Variants of a nanobody designed against a DUF4412 domain-containing protein

The target was a DUF4412 domain-containing protein from Acidobacteriota: MKILRSVQILLLFMLASTGVWATGAHNFHTSLTRIDFKKDDKVLEISTQLFKHDLLPLLEKKLGKRVELDQTPGIDAVIFEYLNANFVLTDKSGEVKKLVWVGMEADVESVRVFFKTDSANGPDGYSLRNTLFFESFPEQSNLVICHFNGKKADLAFKVGDKTKTITANKRESTK

The starting nanobody, numbered sequentially rather than by an antibody scheme, was: QVQLQESGGGLVQPGGSLRLSCAASGTIEDMIMLGWYRQAPGKERELVASILIEDKKYYAESVEGRFTISRDNVKNTLYLQMNSLKPEDTAMYYCRDYLDNSWGQGTQVTVSS

Folding the sequences together gives this model.
Amino acid sequence: MKILRSVQILLLFMLASTGVWATGAHNFHTSLTRIDFKKDDKVLEISTQLFKHDLLPLLEKKLGKRVELDQTPGIDAVIFEYLNANFVLTDKSGEVKKLVWVGMEADVESVRVFFKTDSANGPDGYSLRNTLFFESFPEQSNLVICHFNGKKADLAFKVGDKTKTITANKRESTK
Amino acid sequence: QVQLQESGGGLVQPGGSLRLSCAASGTIEDMIMLGWYRQAPGKERELVASILIEDKKYYAESVEGRFTISRDNVKNTLYLQMNSLKPEDTAMYYCRDYLDNSWGQGTQVTVSS
């Protein structure tokens, strides 16, 4: 009874999921990055949210096999290699910042990747190149929000964009 | 953590209109990516529409041309204008802040004669 119902529910769910995708999800190509300057620690804490429908096909093509984020050995290194190639932060002196992996979390729709880099005075005046998924989707938008020293900067990257400077463009009006 | 609260759901006849509202504890203008999702009984939650900080908008094919996502920075509210409603639009509707991965509790929309 339980075993049969569990198998039938799983099979029906698997069959339903093969025929029904969330409408619009495969046409919605965006990454979201949050950068937080932790002044006391002199570090930028960074999280990048990626859709699984964008990430998994890219990883599977690269590895030539199916990928399960919680099961595939070394998958975090493959993801981080891709991030390092496509998310490049350069300080005011022209030095490329070394990114350090912290971890990742996945839910049904998305993967959130956490990493960090040293920053003595914060990201104001740094240059950023964010070309995530540009090779895959002409409609890709890569959004970045930076918080530092009570200020913020918003950046948007579309296919064809180059580096952009992180510049505080709006003060928070209320504390 | 951003708190989100939907309102404006209800019972409406086919062809009718409803406007959903989503209030946020943070400043909507500063939320770089927001969305509306819906879940009908027995189905998975699905994306309806999303709006990015530059007002770039995405719509599910099933609602394009009938639904409009927008935000009002003065009222600090995210909206979903739903026109030409169909029985297939019956669902619990949720707003989402993608960056914080926050969801509202939902508002029920029922399209029935």

All structures were predicted, and every effect on binding comes from a computed interface score rather than a measurement.

The variant combining M33Y, S50L, I53R and K56Q ranked far worse than the starting design. The nanobody shifted, and its Y33 hydrogen-bonded to target T30 but lacked methionine's contacts with target F28 and F51. Binder L50 stayed against target F28, and R53 formed a salt bridge with target D154, while Q56 lost the hydrogen bonds to target E139 and S141. No single edit could be blamed.

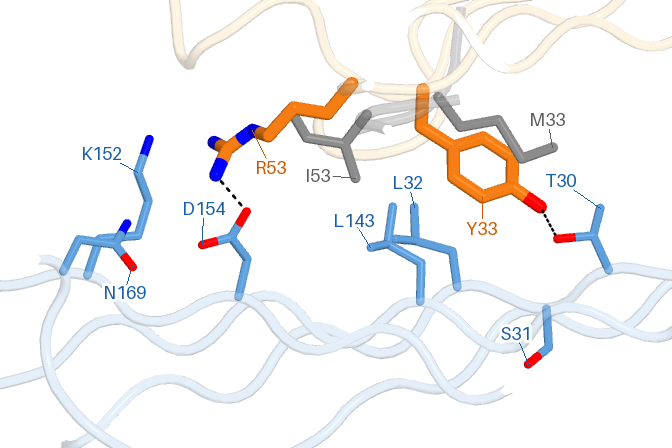
M33Y and I53R near target T30, L32, L143 and D154, with old side chains gray, new ones orange and target residues blue. Dashes in these pictures mark polar contacts in a single prediction; some don't hold up in repeat predictions, and the text doesn't count them.

K56E, in CDR2, was predicted to bind more weakly than the start. The lysine had hydrogen-bonded to target S141 and the backbone of E139. Glutamate paired with target K158 instead, and binder L99 lost contact with target I145. The new salt bridge apparently did not compensate for the bonds that lysine had donated.

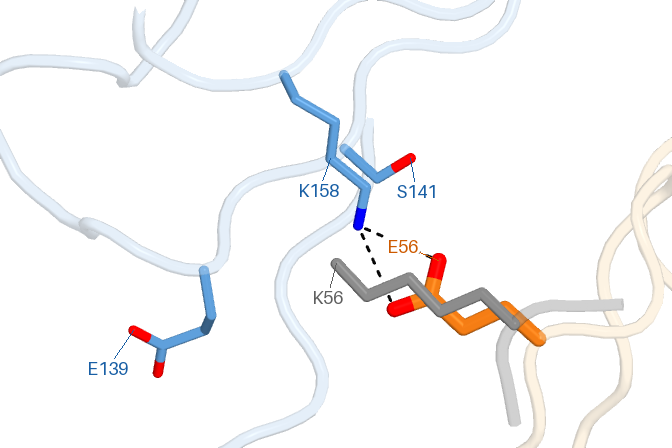
K56E with target E139, S141 and K158.

R96P, in CDR3, was far inferior to the start by the score. Arginine had formed a salt bridge with target E109, and the variant could not be placed reliably on the target. Proline both removes the charge and constrains the backbone, and either could have mattered.

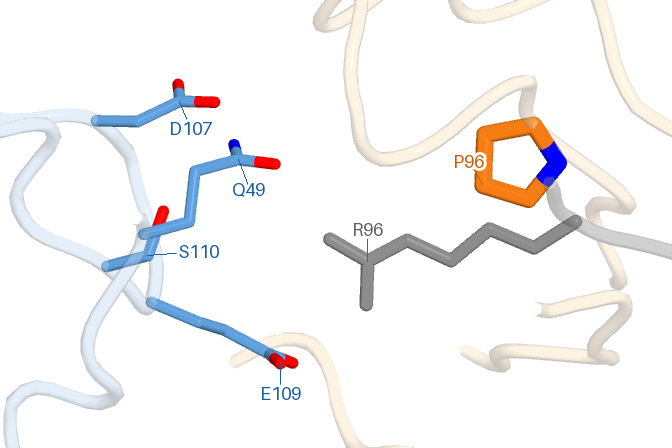
R96P with target Q49, D107 and E109.

Together, D30W, I32F, M33S and K56R ranked far worse than the start. No dependable binding orientation emerged. The edits removed the acid that had paired with target K152 and K170, altered the CDR1 side chains covering target F28, L32, L143 and I145, and replaced the hydrogen-bonding lysine, so their separate effects remained unknown.

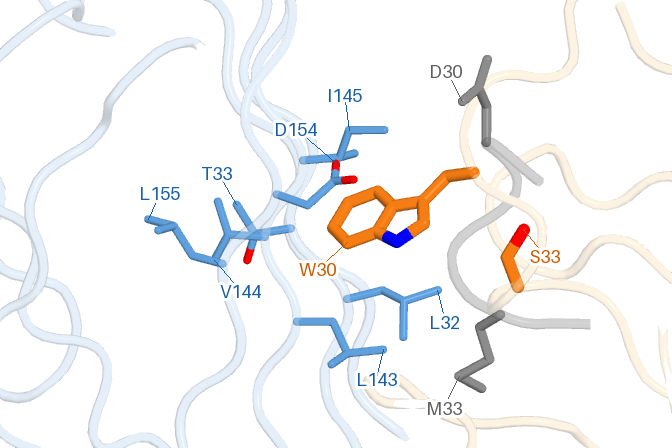
D30W and M33S near target L32, L143 and I145, with the variant laid onto the earlier design's pose.

With L99P, the nanobody was predicted to bind far more weakly than the start. This CDR3 leucine had rested against target L32, R34 and I145, whereas the proline variant gave no trustworthy complex. Lost nonpolar contact and a distorted loop were both plausible causes.

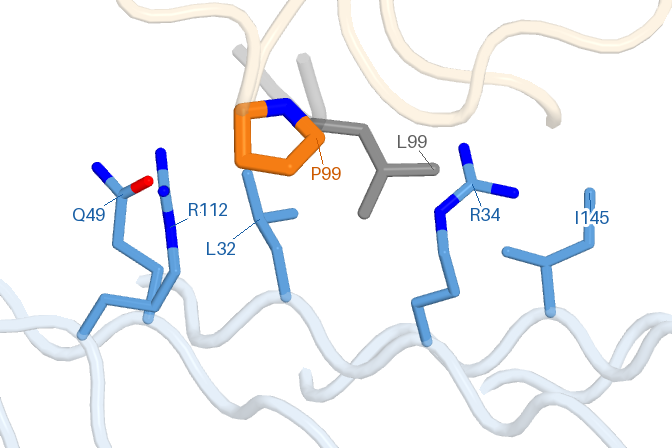
L99P with target L32, R34 and I145.

L99G also ranked far worse than the start. The glycine backbone hydrogen-bonded to target R34, but the leucine's packing disappeared, and binder M33 lost contact with target F51. Taken with the proline result, this suggested that position 99 needed a substantial side chain to cover this part of the target's strands.

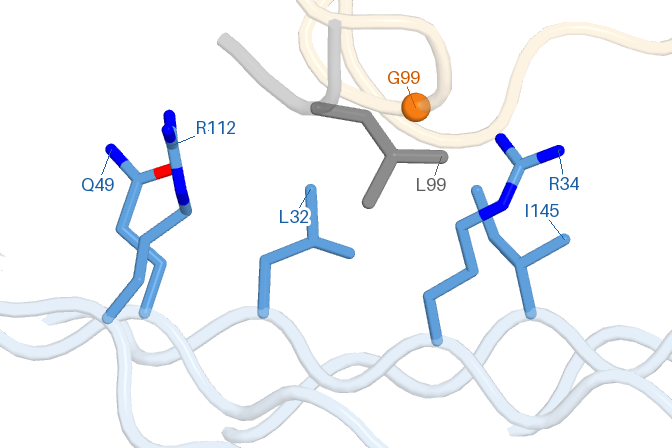
L99G with target L32, R34 and I145.

By the score, N101F was far inferior to the start. The CDR3 asparagine had only grazed target D107 and R112, while phenylalanine lay against both, as well as E105 and A106. The nanobody moved, and its R96 switched from target E109 to D107. Accommodating the ring on this largely charged surface may have displaced a more favorable arrangement.

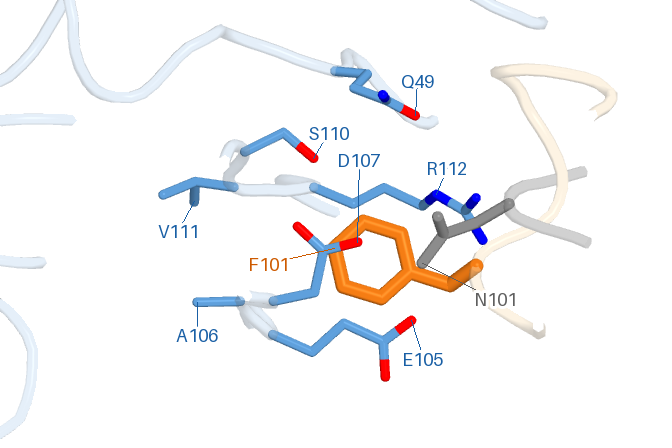
N101F near target E105, A106, D107 and R112, with the old binder laid onto the new pose.

M33I ranked far worse than the start. Methionine had spanned target F28, T30, L32 and F51, but isoleucine, in a shifted complex, reached only L32 and L143. Both side chains are hydrophobic, so shape probably mattered: the flexible, unbranched methionine could extend to aromatic rings that isoleucine missed.

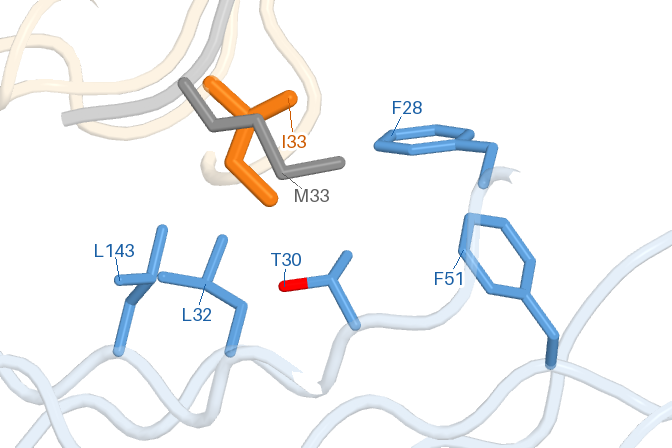
M33I with target F28, T30, L32, F51 and L143.

I53L, in CDR2, ranked better than the start and became the best design so far. Isoleucine had made only glancing contact with target D154, whereas leucine settled against D154, L155 and A156. Moving the branch point away from the backbone probably let the side chain fit this strand more closely.

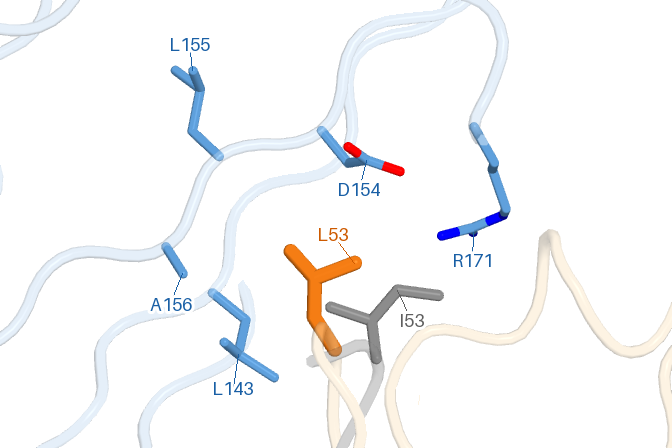
I53L with target D154, L155 and A156.

Added to the I53L design, I32M was predicted to bind more weakly. Methionine kept isoleucine's contacts with target L32, L143 and I145 and added V144, so the contacts did not explain the decline.

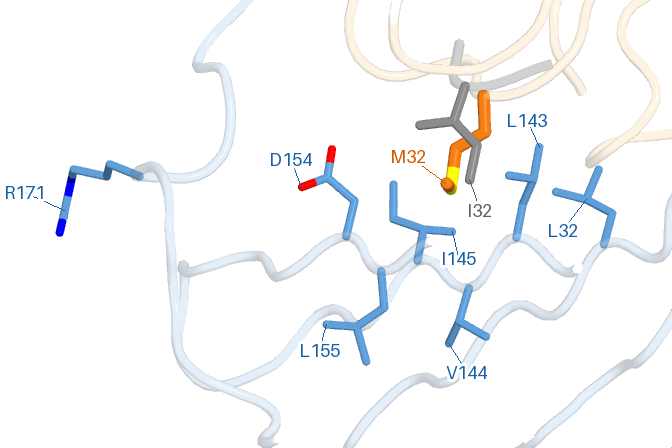
I32M with target L32, L143, V144 and I145.

The combination of I32L, R96F, Y98R and L99M ranked far worse than the I53L design. Binder F96 lost the salt bridge to target E109, although R98 paired with both D107 and E109. In the shifted complex, the new leucine lost contact with target L32, M99 no longer reached target I145, and binder M33 left target T30 and L143. The new charge pairs may not have offset the disturbed packing.

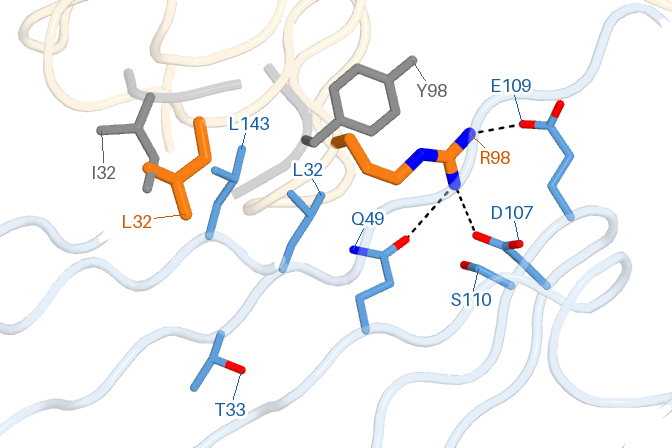
Y98R and I32L with target L32, Q49, D107, E109 and L143.

A variant carrying E29Q, D30M, L53K and N101G was far inferior by the score to the best design so far. Its position on the target was uncertain. It lacked the binder aspartate that had paired with target K152 and R171 and the leucine that had lain along target D154 to A156, and either loss could have contributed.

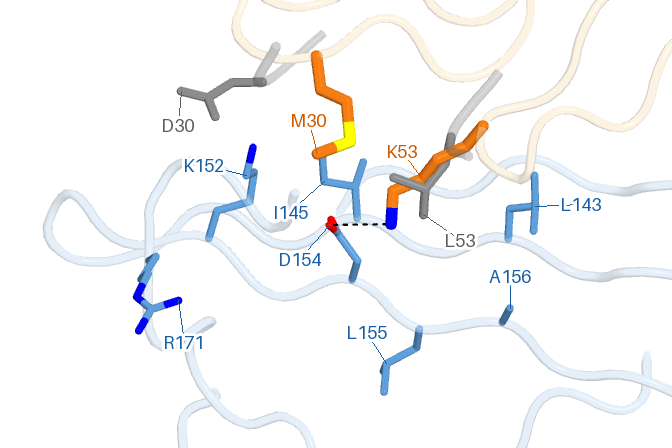
D30M and L53K with target K152, D154, A156 and R171.

I32M, E54T, Y98F and L99F together were superior by the score to the I53L design, and all were carried forward. The nanobody shifted, and F99 spread across target L32, T33, R34, S47, Q49 and R112, with a backbone hydrogen bond to R112. Binder M32 added target T33 and V144 to its contacts, T54 brushed target L143 and A156, and F98 kept only target F51. Binder S50 and L52 drew away from target F28. The broad reach of F99 was a plausible source of the gain, but no variant isolated it. I32M had ranked worse alone, so it either behaved differently here or was outweighed.

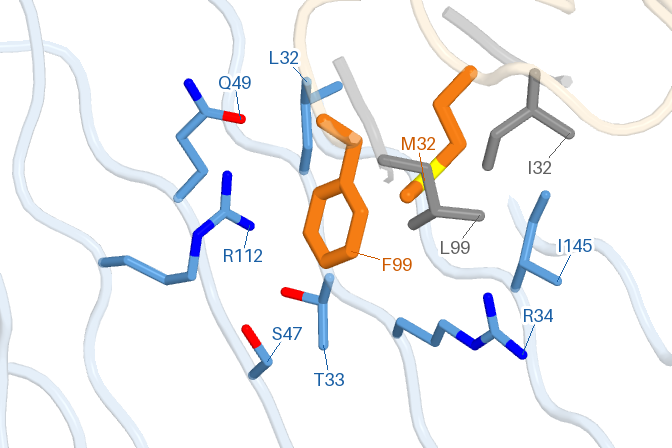
L99F and I32M with target L32, T33, R34, Q49, R112 and I145.

Built on this design, the variant with E29D, L53R, Y58N and F99Y ranked worse. Binder D29 and R53 formed salt bridges with target K152 and D154, respectively, and Y99 hydrogen-bonded to target S47 and R112. However, R53 also sat near the like charge of K152, and N58 lost tyrosine's contacts with target H26 and N27. Repulsion and reduced packing may have outweighed the added polar bonds.

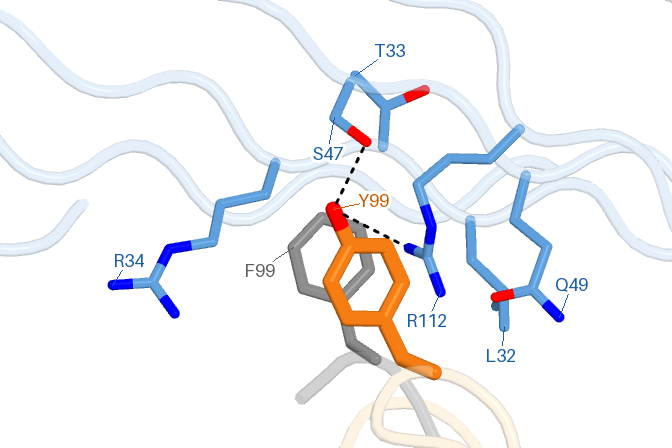
F99Y with target R34, S47, Q49 and R112.

With E29Y, D30Y, L53Y and F99R, the nanobody was predicted to bind far more weakly than the best design so far. No reliable complex was obtained. Possible causes included losing the salt bridge from binder D30 to target K152 and introducing a positive charge where F99 had lain against target R34 and R112.

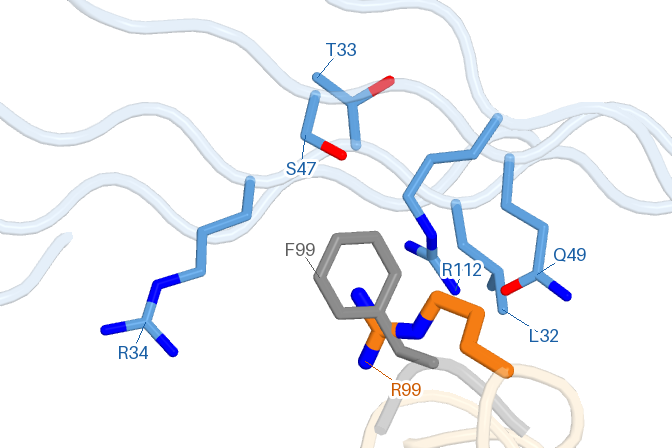
F99R near target L32, R34 and R112, with the variant laid onto the earlier design's pose.

N101P ranked far worse than the best design so far. Asparagine had scarcely met target D107, and proline made no persistent contact, while binder K56 lost its hydrogen bond to target S141. The small local change hardly accounted for the result, which suggested an effect on CDR3 conformation.

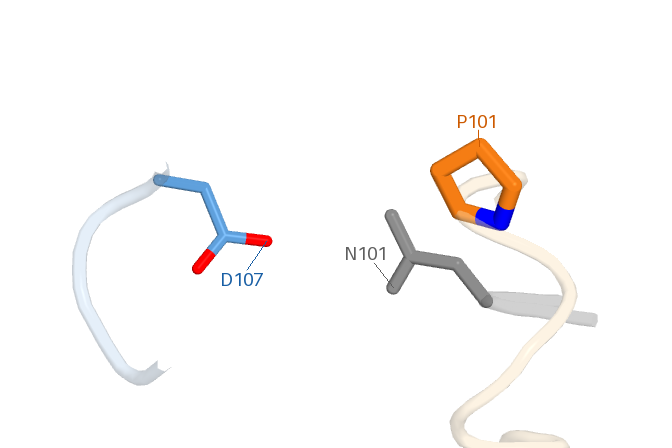
N101P with target D107.

Y58H ranked about the same as the best design so far and was not kept. Histidine preserved tyrosine's contacts with target H26, N27 and F28 and added a hydrogen bond to the H26 backbone. Either flat ring seemed adequate against this loop.

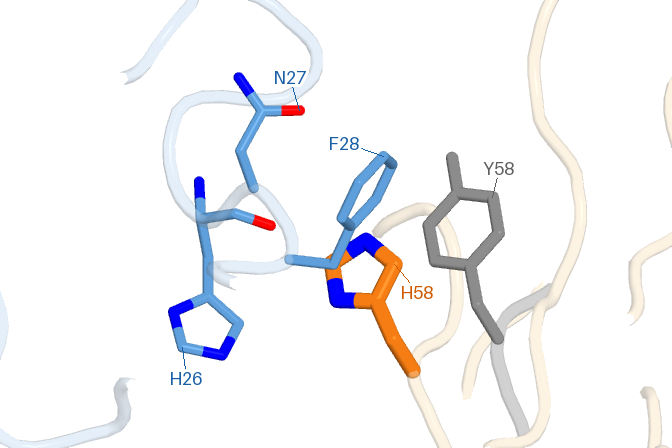
Y58H with target H26, N27 and F28.

The best design overall carried I32M, I53L, E54T, Y98F and L99F, ranked far better than the start, and had a confidently predicted interface: QVQLQESGGGLVQPGGSLRLSCAASGTIEDMMMLGWYRQAPGKERELVASILLTDKKYYAESVEGRFTISRDNVKNTLYLQMNSLKPEDTAMYYCRDFFDNSWGQGTQVTVSS

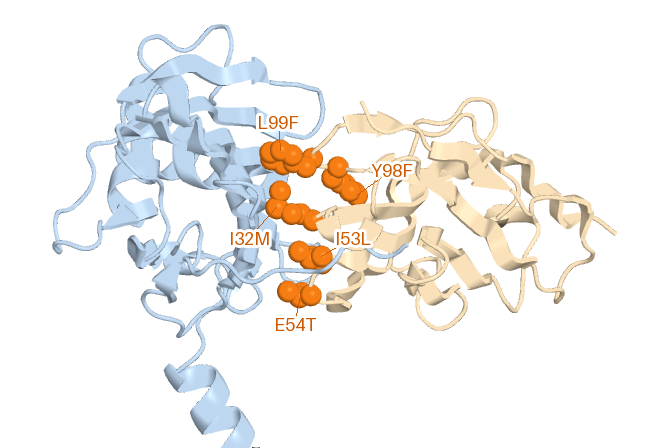
The whole final complex, with the target pale blue, the binder pale orange and side chains that differ from the start as orange spheres.

Overall, the predictions favored hydrophobic side chains closely fitted to the target's strands. These were methionine at binder position 33, reaching target F28 and F51, leucine at 53 beside target D154, and a large nonpolar residue at 99 over target L32 and R34. Phenylalanine served at 99 in company with M32, T54 and F98, with M32 covering target L143 to I145. Binder L47 and a tyrosine or histidine ring at 58 lay against target F28, and binder L52 met target T30 and L143.

Around this core, the predictions favored keeping binder R96 and Y37 at target E109, K56 donating hydrogen bonds to target E139 and S141, and D30 paired with target K152, although Y37 was never edited and D30 never alone. They disfavored proline at 96, 99 or 101, glycine at 99, isoleucine at 33, glutamate at 56 and phenylalanine at 101. New salt bridges or hydrogen bonds did not rescue variants that gave up the packing of M33 or the hydrogen bonds of K56.